Side-chain swaps in a minibinder designed against UPF0251 protein A3K64_00255

The target is UPF0251 protein A3K64_00255, or possibly one domain of it.

Target sequence: MPRPRLCRRVKFLPETTYFKPAGVPLRKLEEVVLTVDEFEAVRLKDLEGLEQEEASKKMNISQPTFFRLLDSARKKIANALINGKAIKIEGGTYKI

Starting binder, 64 residues: MSEEELEEELRKVSKELEEELKKLFGIEVETESSGASPEETLEMAKVFLKVLRRIKKEKKKKSQ

The predicted pose of the binder on its target:
């Protein structure tokens, strides 16, 4: 019986996913790595407006883990935007 | 959402993000993404905008 391979549902991500200042080559920018889990946590809480309990259940993680991801994501995003860094999104991604 | 509506919304949100950076921190920057679909880019921009506006709200709350 074949096992589903969750990472194979995402056949291929582009080489990199970046959000950055325009007109500056990536090699000249500092990078902040935002994991897919960090992005999902901040998306659920800050964009979708879910409460922590509901959001953590949706991600199938504990509330302390959710808060850690959320806190980390917010700090990383703020740091990158304020300081003109590239935000690199990487980590295991599931495509819809 | 049509592709035209999506691209228009993306330009709008990106401009809002850039204006918030200017208002809050005096930063003049244009932003871009690579490797992401327009839908993914719009979602990223919206999330980042919410984070910036949260910082603004927290500063106002503390000053009260």
């Amino acid at each position: 019986m074949p096992r589903p391979r969750l990472c194979r549902r995402v056949k291929f991500l582009p080489e990199t996913t970046y959000f950055k200042p325009a007109g500056v080559p990536l090699r000249k920018l500092e990078e902040v790595v935002l994991t897919v889990d960090e992005f999902e946590a901040v998306r659920l809480k800050d964009l979708e407006g879910l409460e922590q309990e509901e959001a953590s259940k949706k991600m199938n993680i504990s509330q302390p883990t959710f808060f850690r991801l959320l806190d980390s994501a917010r700090k990383k995003i703020a740091n990158a935007l304020i300081n003109g860094k590239a935000i690199k999104i990487e980590g295991g991604t599931y495509k819809i | 959402m049509s592709e035209e509506e999506l691209e228009e919304e993306l330009r709008k949100v990106s401009k809002e993000l850039e204006e918030e950076l200017k208002k809050l921190f005096g930063i003049e920057v244009e932003t871009e993404s690579s490797g992401a679909s327009p839908e993914e880019t719009l979602e990223m921009a919206k999330v980042f905008l919410k984070v910036l506006r949260r910082i603004k709200k927290e500063k106002k709350k503390k000053s009260q």

All structures and changes in binding described here come from calculation, and none has been measured.

The first mutant puts alanine in place of binder Val29, serine in place of Thr31, methionine in place of Phe48 and leucine in place of Arg54. Val29, in a loop, touches target Pro21, and Thr31, in the strand, touches target Phe19. On the second helix, Phe48 rests against target Phe19, Ile77, Leu81 and Ile87, and Arg54 lies beside the like-charged target Arg74. Predicted binding is much weaker than for the starting design. Ala29 loses target Pro21 and Met48 loses target Leu81, so thinner hydrophobic packing may be responsible.

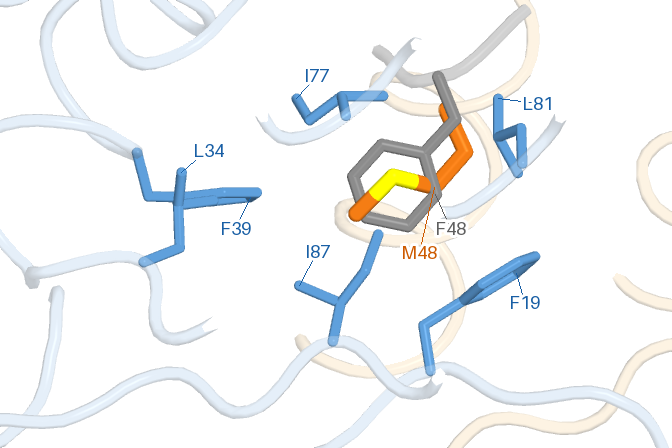
Methionine in place of Phe48 near target Phe19, Ile77, Leu81 and Ile87, with the old side chain gray, the new one orange and target residues blue. In every panel, a dashed line is a polar contact in that particular model; the text follows the consensus of the predictions, so the two can differ.

The next mutant has lysine in place of Leu21, tyrosine in place of Glu30, threonine in place of Ser33 and valine in place of Glu43. Leu21, on the first helix, contacts target Leu81, and the loop backbone at Glu30 hydrogen-bonds to target Ala22. Ser33, in the strand, touches target Phe19, while Glu43, on the second helix, forms a salt bridge with target Arg43. Predicted affinity falls sharply. Lys21 leaves target Leu81, and Val43 touches target Phe39 and Arg43 without pairing charges; either loss could contribute.

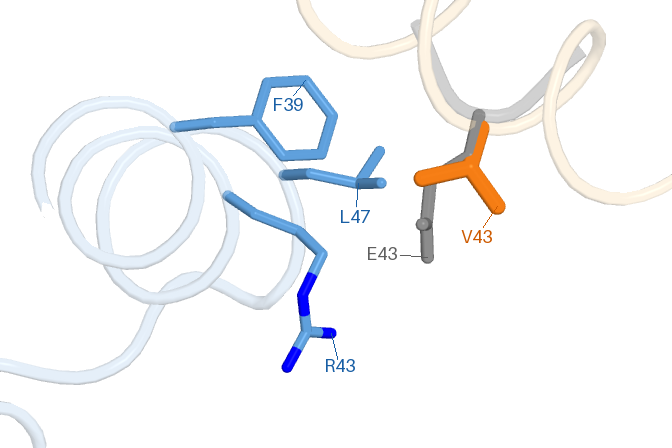
Valine in place of Glu43, near target Phe39, Arg43 and Leu47.

Another mutant combines isoleucine in place of Ser33, aspartate in place of Glu43, histidine in place of Phe48 and alanine in place of Val51, a second-helix residue touching target Ile77. The calculation strongly disfavors it and finds no reliable binding arrangement. A more polar ring at 48 and a smaller side chain at 51 plausibly cover the target's hydrophobic surface poorly.

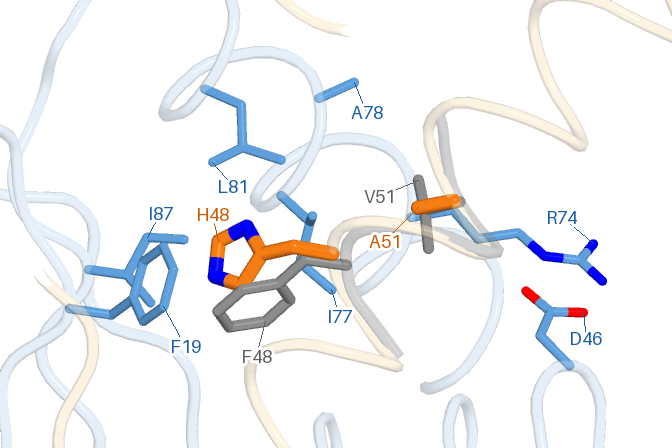
Histidine in place of Phe48 and alanine in place of Val51, laid onto the earlier pose near target Phe19, Ile77 and Leu81.

Proline in place of Glu30 is then tested with leucine in place of Gly35, leucine in place of Glu40 and aspartate in place of Glu43. The loop residue Gly35 hydrogen-bonds through its backbone to target Thr17, and Glu40, on the second helix, pairs with target Lys95. Predicted affinity is far lower. Leu40 reaches target Thr17 and Phe39, but the bond at 35 and both altered salt bridges disappear. The loop may need glycine's flexibility, and aspartate may be too short for target Arg43.

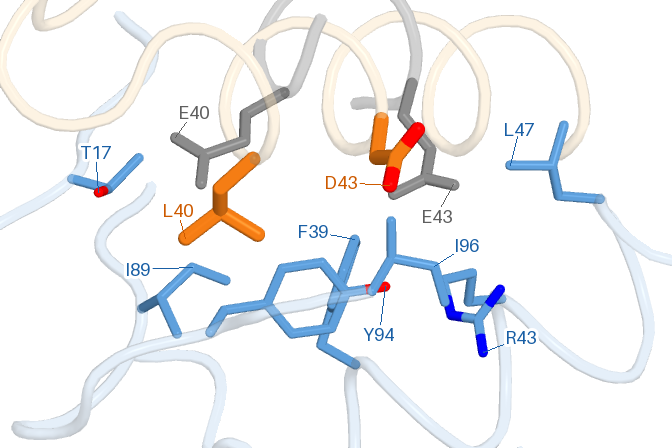
Aspartate in place of Glu43 and leucine in place of Glu40, near target Thr17, Phe39 and Arg43.

The following mutant carries leucine in place of Phe25, tryptophan in place of Gly35, leucine in place of Met44 and tyrosine in place of Phe48. Phe25, on the first helix, meets target Ile82, and Met44, on the second, lies against target Thr17, Phe39 and Ile89. These swaps are predicted to be very harmful, and the binder's placement becomes uncertain. A buried tyrosine hydroxyl and a bulky loop residue are possible causes.

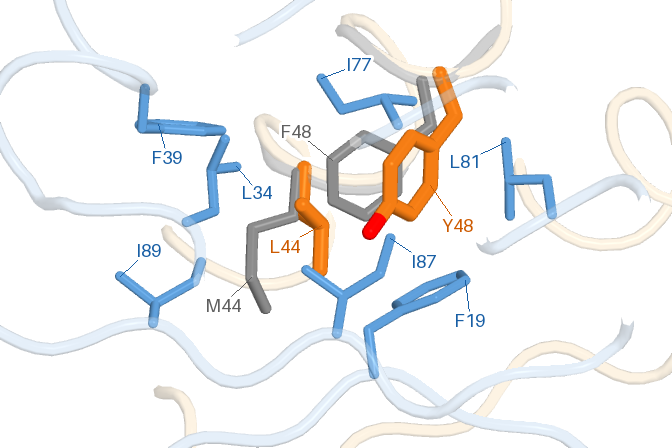
Tyrosine in place of Phe48 and leucine in place of Met44, laid onto the earlier pose near target Phe19, Phe39, Ile87 and Ile89.

A single swap puts valine in place of Ser34, a strand residue whose backbone pairs with target Tyr18. Predicted affinity rises, and this mutant replaces the starting design as the running best. Val34 keeps the hydrogen bond and adds contact with target Lys20; binder Met44 gains target Phe19, while binder Glu40 loses its salt bridge. Valine's preference for strands and its added nonpolar surface probably help.

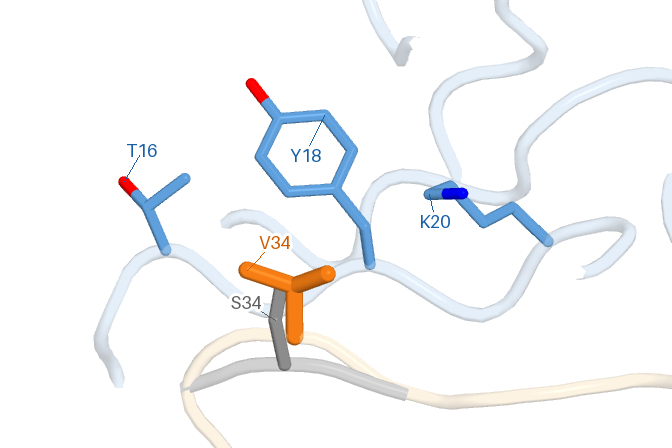
Valine in place of Ser34, beside target Thr16, Tyr18 and Lys20.

On this background, valine is tried in place of Leu21, the partner of target Leu81. Predicted binding is weaker, and leucine stays. Val21 only grazes the target leucine, suggesting that this position needs reach as well as hydrophobicity.

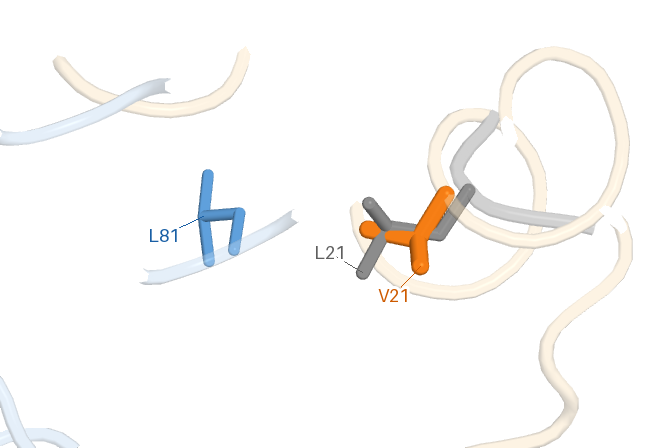
Valine in place of Leu21, opposite target Leu81.

The next swap is threonine in place of Ser33, which now only brushes target Tyr18 and Phe19. It is predicted to be harmless but brings no gain, so serine remains. Thr33 sits against target Phe19, but binder Met44 loses that ring and binder Glu32 packs less against target Lys20, so the changes may cancel.

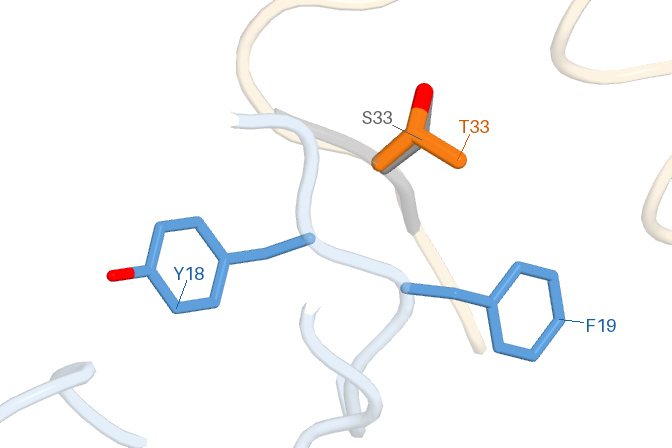
Threonine in place of Ser33, beside target Tyr18 and Phe19.

A further mutant has phenylalanine in place of Leu17, arginine in place of Lys46, glutamate in place of Phe48 and methionine in place of Arg54. Leu17, on the first helix, touches target Phe19, and Lys46, on the second, touches target Leu47. Predicted affinity drops steeply, and no dependable model of the complex emerges. Burying a charge among the hydrophobic neighbors of position 48 is the likeliest cause, though it is not isolated.

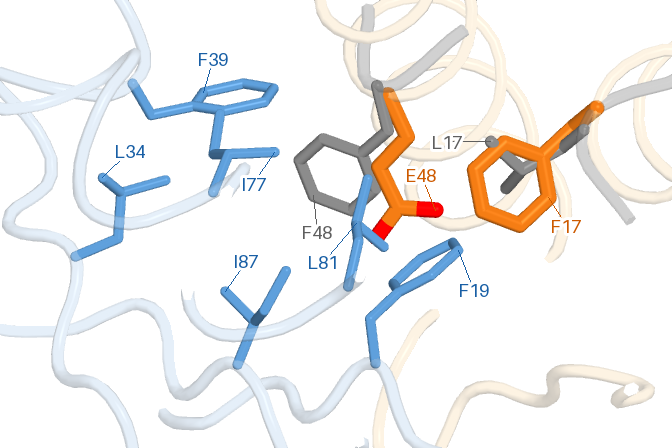
Glutamate in place of Phe48 and phenylalanine in place of Leu17, with target Phe19, Phe39, Ile77, Leu81 and Ile87.

Threonine is next put in place of Val47, which faces target Phe39, Val42, Arg43 and Leu47 from the second helix. Predicted affinity is about the same, and the running best stands. Thr47 gives up only target Leu47, presumably because its branched shape resembles valine's.

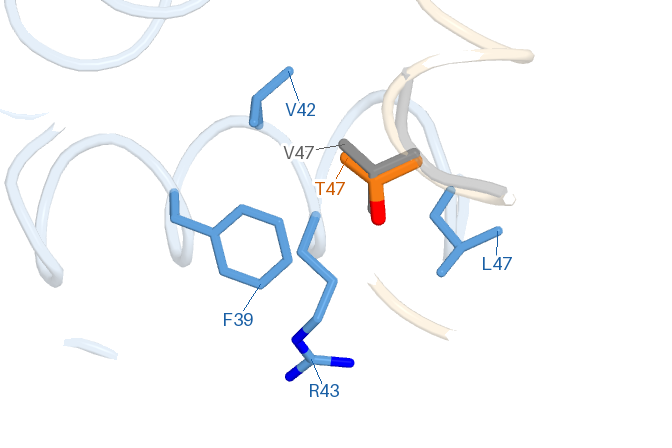
Threonine in place of Val47, among target Phe39, Val42, Arg43 and Leu47.

Methionine in place of Ile55 alters a residue farther along that helix, against target Ala78. The calculation shows no clear preference, and isoleucine is kept. Met55 makes the same contact, which either nonpolar side chain can apparently supply.

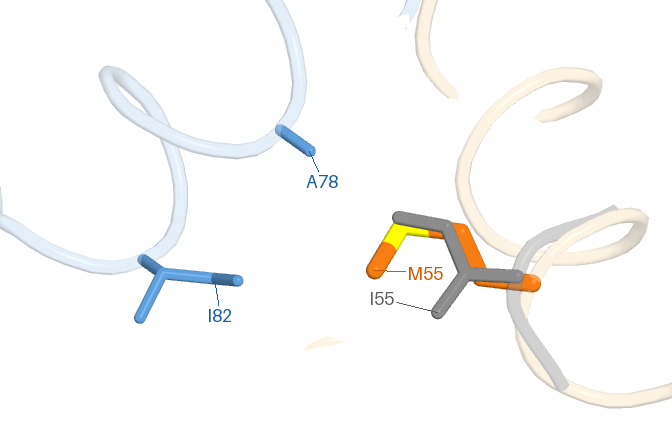
Methionine in place of Ile55, near target Ala78 and Ile82.

Methionine is also tried in place of Val34, the strand residue beside target Tyr18 and Lys20. Predicted binding is essentially unchanged, so valine stays. Met34 preserves both the backbone bond and the packing, suggesting that nonpolar surface matters more here than branching.

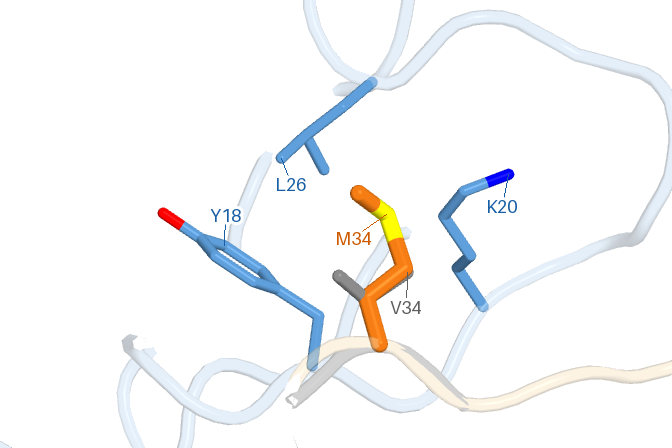
Methionine in place of Val34, near target Tyr18, Lys20 and Leu26.

The next mutant puts tryptophan in place of Glu32, serine in place of Glu40, methionine in place of Lys46 and threonine in place of Phe48. Glu32, in the strand, holds target Lys20 by a backbone hydrogen bond and a salt bridge, whereas Glu40 now has no lasting partner. The set is heavily disfavored by the calculation. Trp32 touches target Phe19, Lys20, Pro21 and Leu81 but forms neither bond, and binder Gly35 loses its bond to target Thr17. Thr48 no longer reaches target Phe39 or Ile87, so both strand pairing and hydrophobic packing appear to suffer.

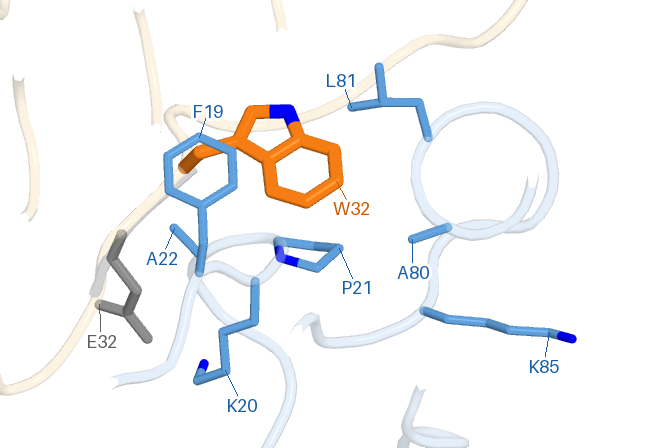
Tryptophan in place of Glu32, near target Phe19, Lys20, Pro21 and Leu81.

Valine then goes in place of Lys50, which lies against target Asp46 and Leu47 from the second helix. The swap is predicted to be neutral and is not carried forward. Val50 touches the same residues, implying that the lysine's charge contributes little despite the nearby aspartate.

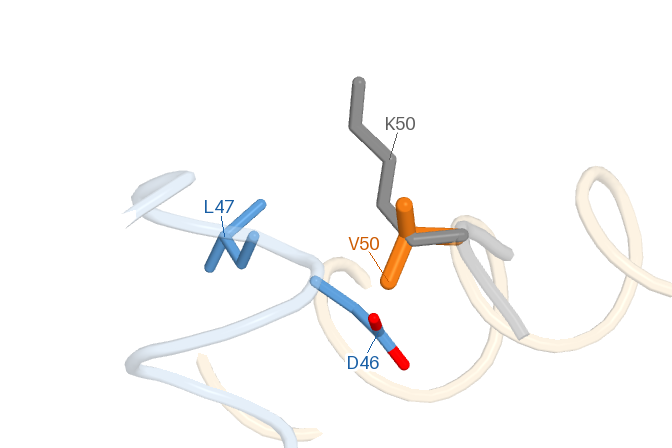
Valine in place of Lys50, beside target Asp46 and Leu47.

Another mutant has leucine in place of Glu30, phenylalanine in place of Met44, methionine in place of Val51 and tyrosine in place of Ile55. The last three replace helix residues that cover target Phe39, Ile77 and Ala78, respectively. Predicted affinity is lower. Phe44 keeps methionine's partners and Met51 spreads to target Val42, Asp46, Arg74 and Ala78, but Tyr55 loses contact. Binder Lys50 and Arg54 also lose contacts, so the added bulk may push this end of the helix away.

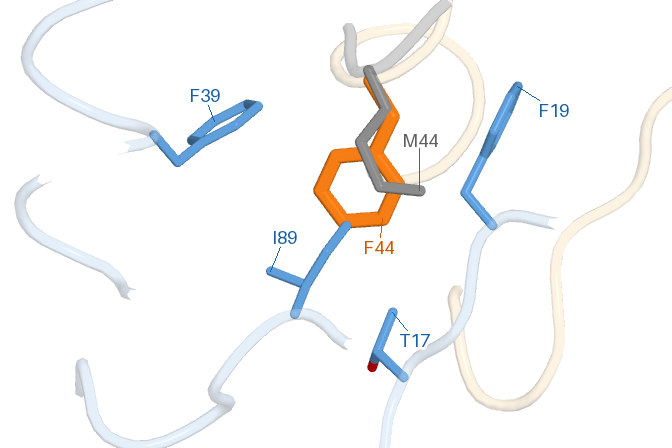
Phenylalanine in place of Met44, among target Thr17, Phe19, Phe39 and Ile89.

Glutamine in place of Glu30 is combined with proline in place of Glu43, arginine in place of Lys46 and methionine in place of Ile55. Of the old residues, Glu43 alone makes a salt bridge, to target Arg43. The combination is predicted to be harmful. The other swaps keep their contacts, but Pro43 loses the bridge and hardly meets the target. Proline may also distort the helix, and neighboring Met44 loses target Phe19.

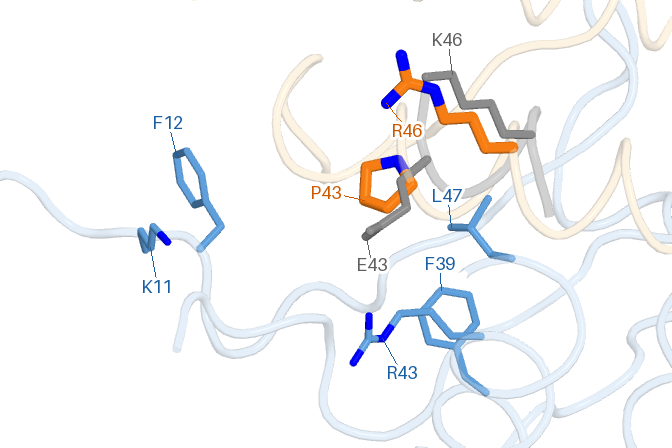
Proline in place of Glu43 and arginine in place of Lys46, near target Phe39, Arg43 and Leu47.

The next mutant carries alanine in place of Glu8, threonine in place of Val47, glycine in place of Lys50 and histidine in place of Arg54. Glu8, on the first helix, has no steady target contact, while the others face target Val42, Asp46 and Arg74, respectively. Predicted binding is stronger, and all four swaps enter the running best. His54 still touches target Arg74 without the like-charge pairing, Gly50 scarcely reaches target Asp46, and binder Ile55 loses target Ala78. Relief of repulsion is a plausible reason, but only Thr47 has been tested alone, with a neutral result.

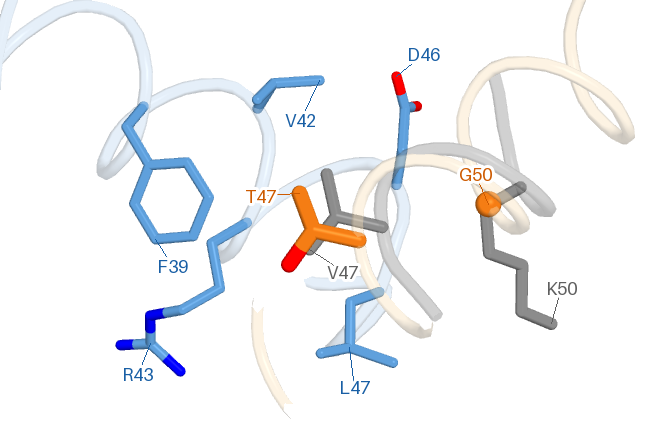
Threonine in place of Val47 and glycine in place of Lys50, near target Phe39, Val42, Arg43 and Asp46.

This mutant is the best overall, differing from the start by Ala8, Val34, Thr47, Gly50 and His54. Its interface is modelled with confidence, and its predicted affinity is much higher than the starting design's.

Final binder: MSEEELEAELRKVSKELEEELKKLFGIEVETESVGASPEETLEMAKTFLGVLRHIKKEKKKKSQ

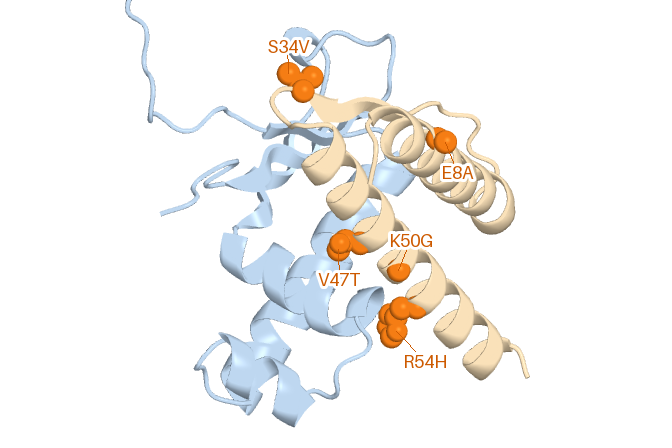
The final complex, with the target pale blue, the binder pale orange and side chains that differ from the start as orange spheres.

Against this target, the predictions favor a binder that pairs a strand with the target's Thr17 to Ala22 stretch and covers the adjoining hydrophobic surface. Along the strand and its flanking loops, they favor backbone bonds from binder positions 30, 32, 34 and 35, with glutamate at 32 for target Lys20, valine or methionine at 34 and glycine at 35. On the helices, they favor Phe48 and Met44 over target Phe19, Phe39 and their neighbors, a leucine at 21 long enough for target Leu81, and compact side chains at 47 and 51. Every mutant replacing Phe48 has far weaker predicted binding, although each includes other swaps. Glutamate is the safer choice at 43, even though its salt bridge is absent from the final model, while positions 33, 50 and 55 tolerate some variation. The predictions argue against shortening Leu21 and, less directly, against polar groups at 48, bulk at 32 or 35, proline at 43 and a positive charge facing target Arg74.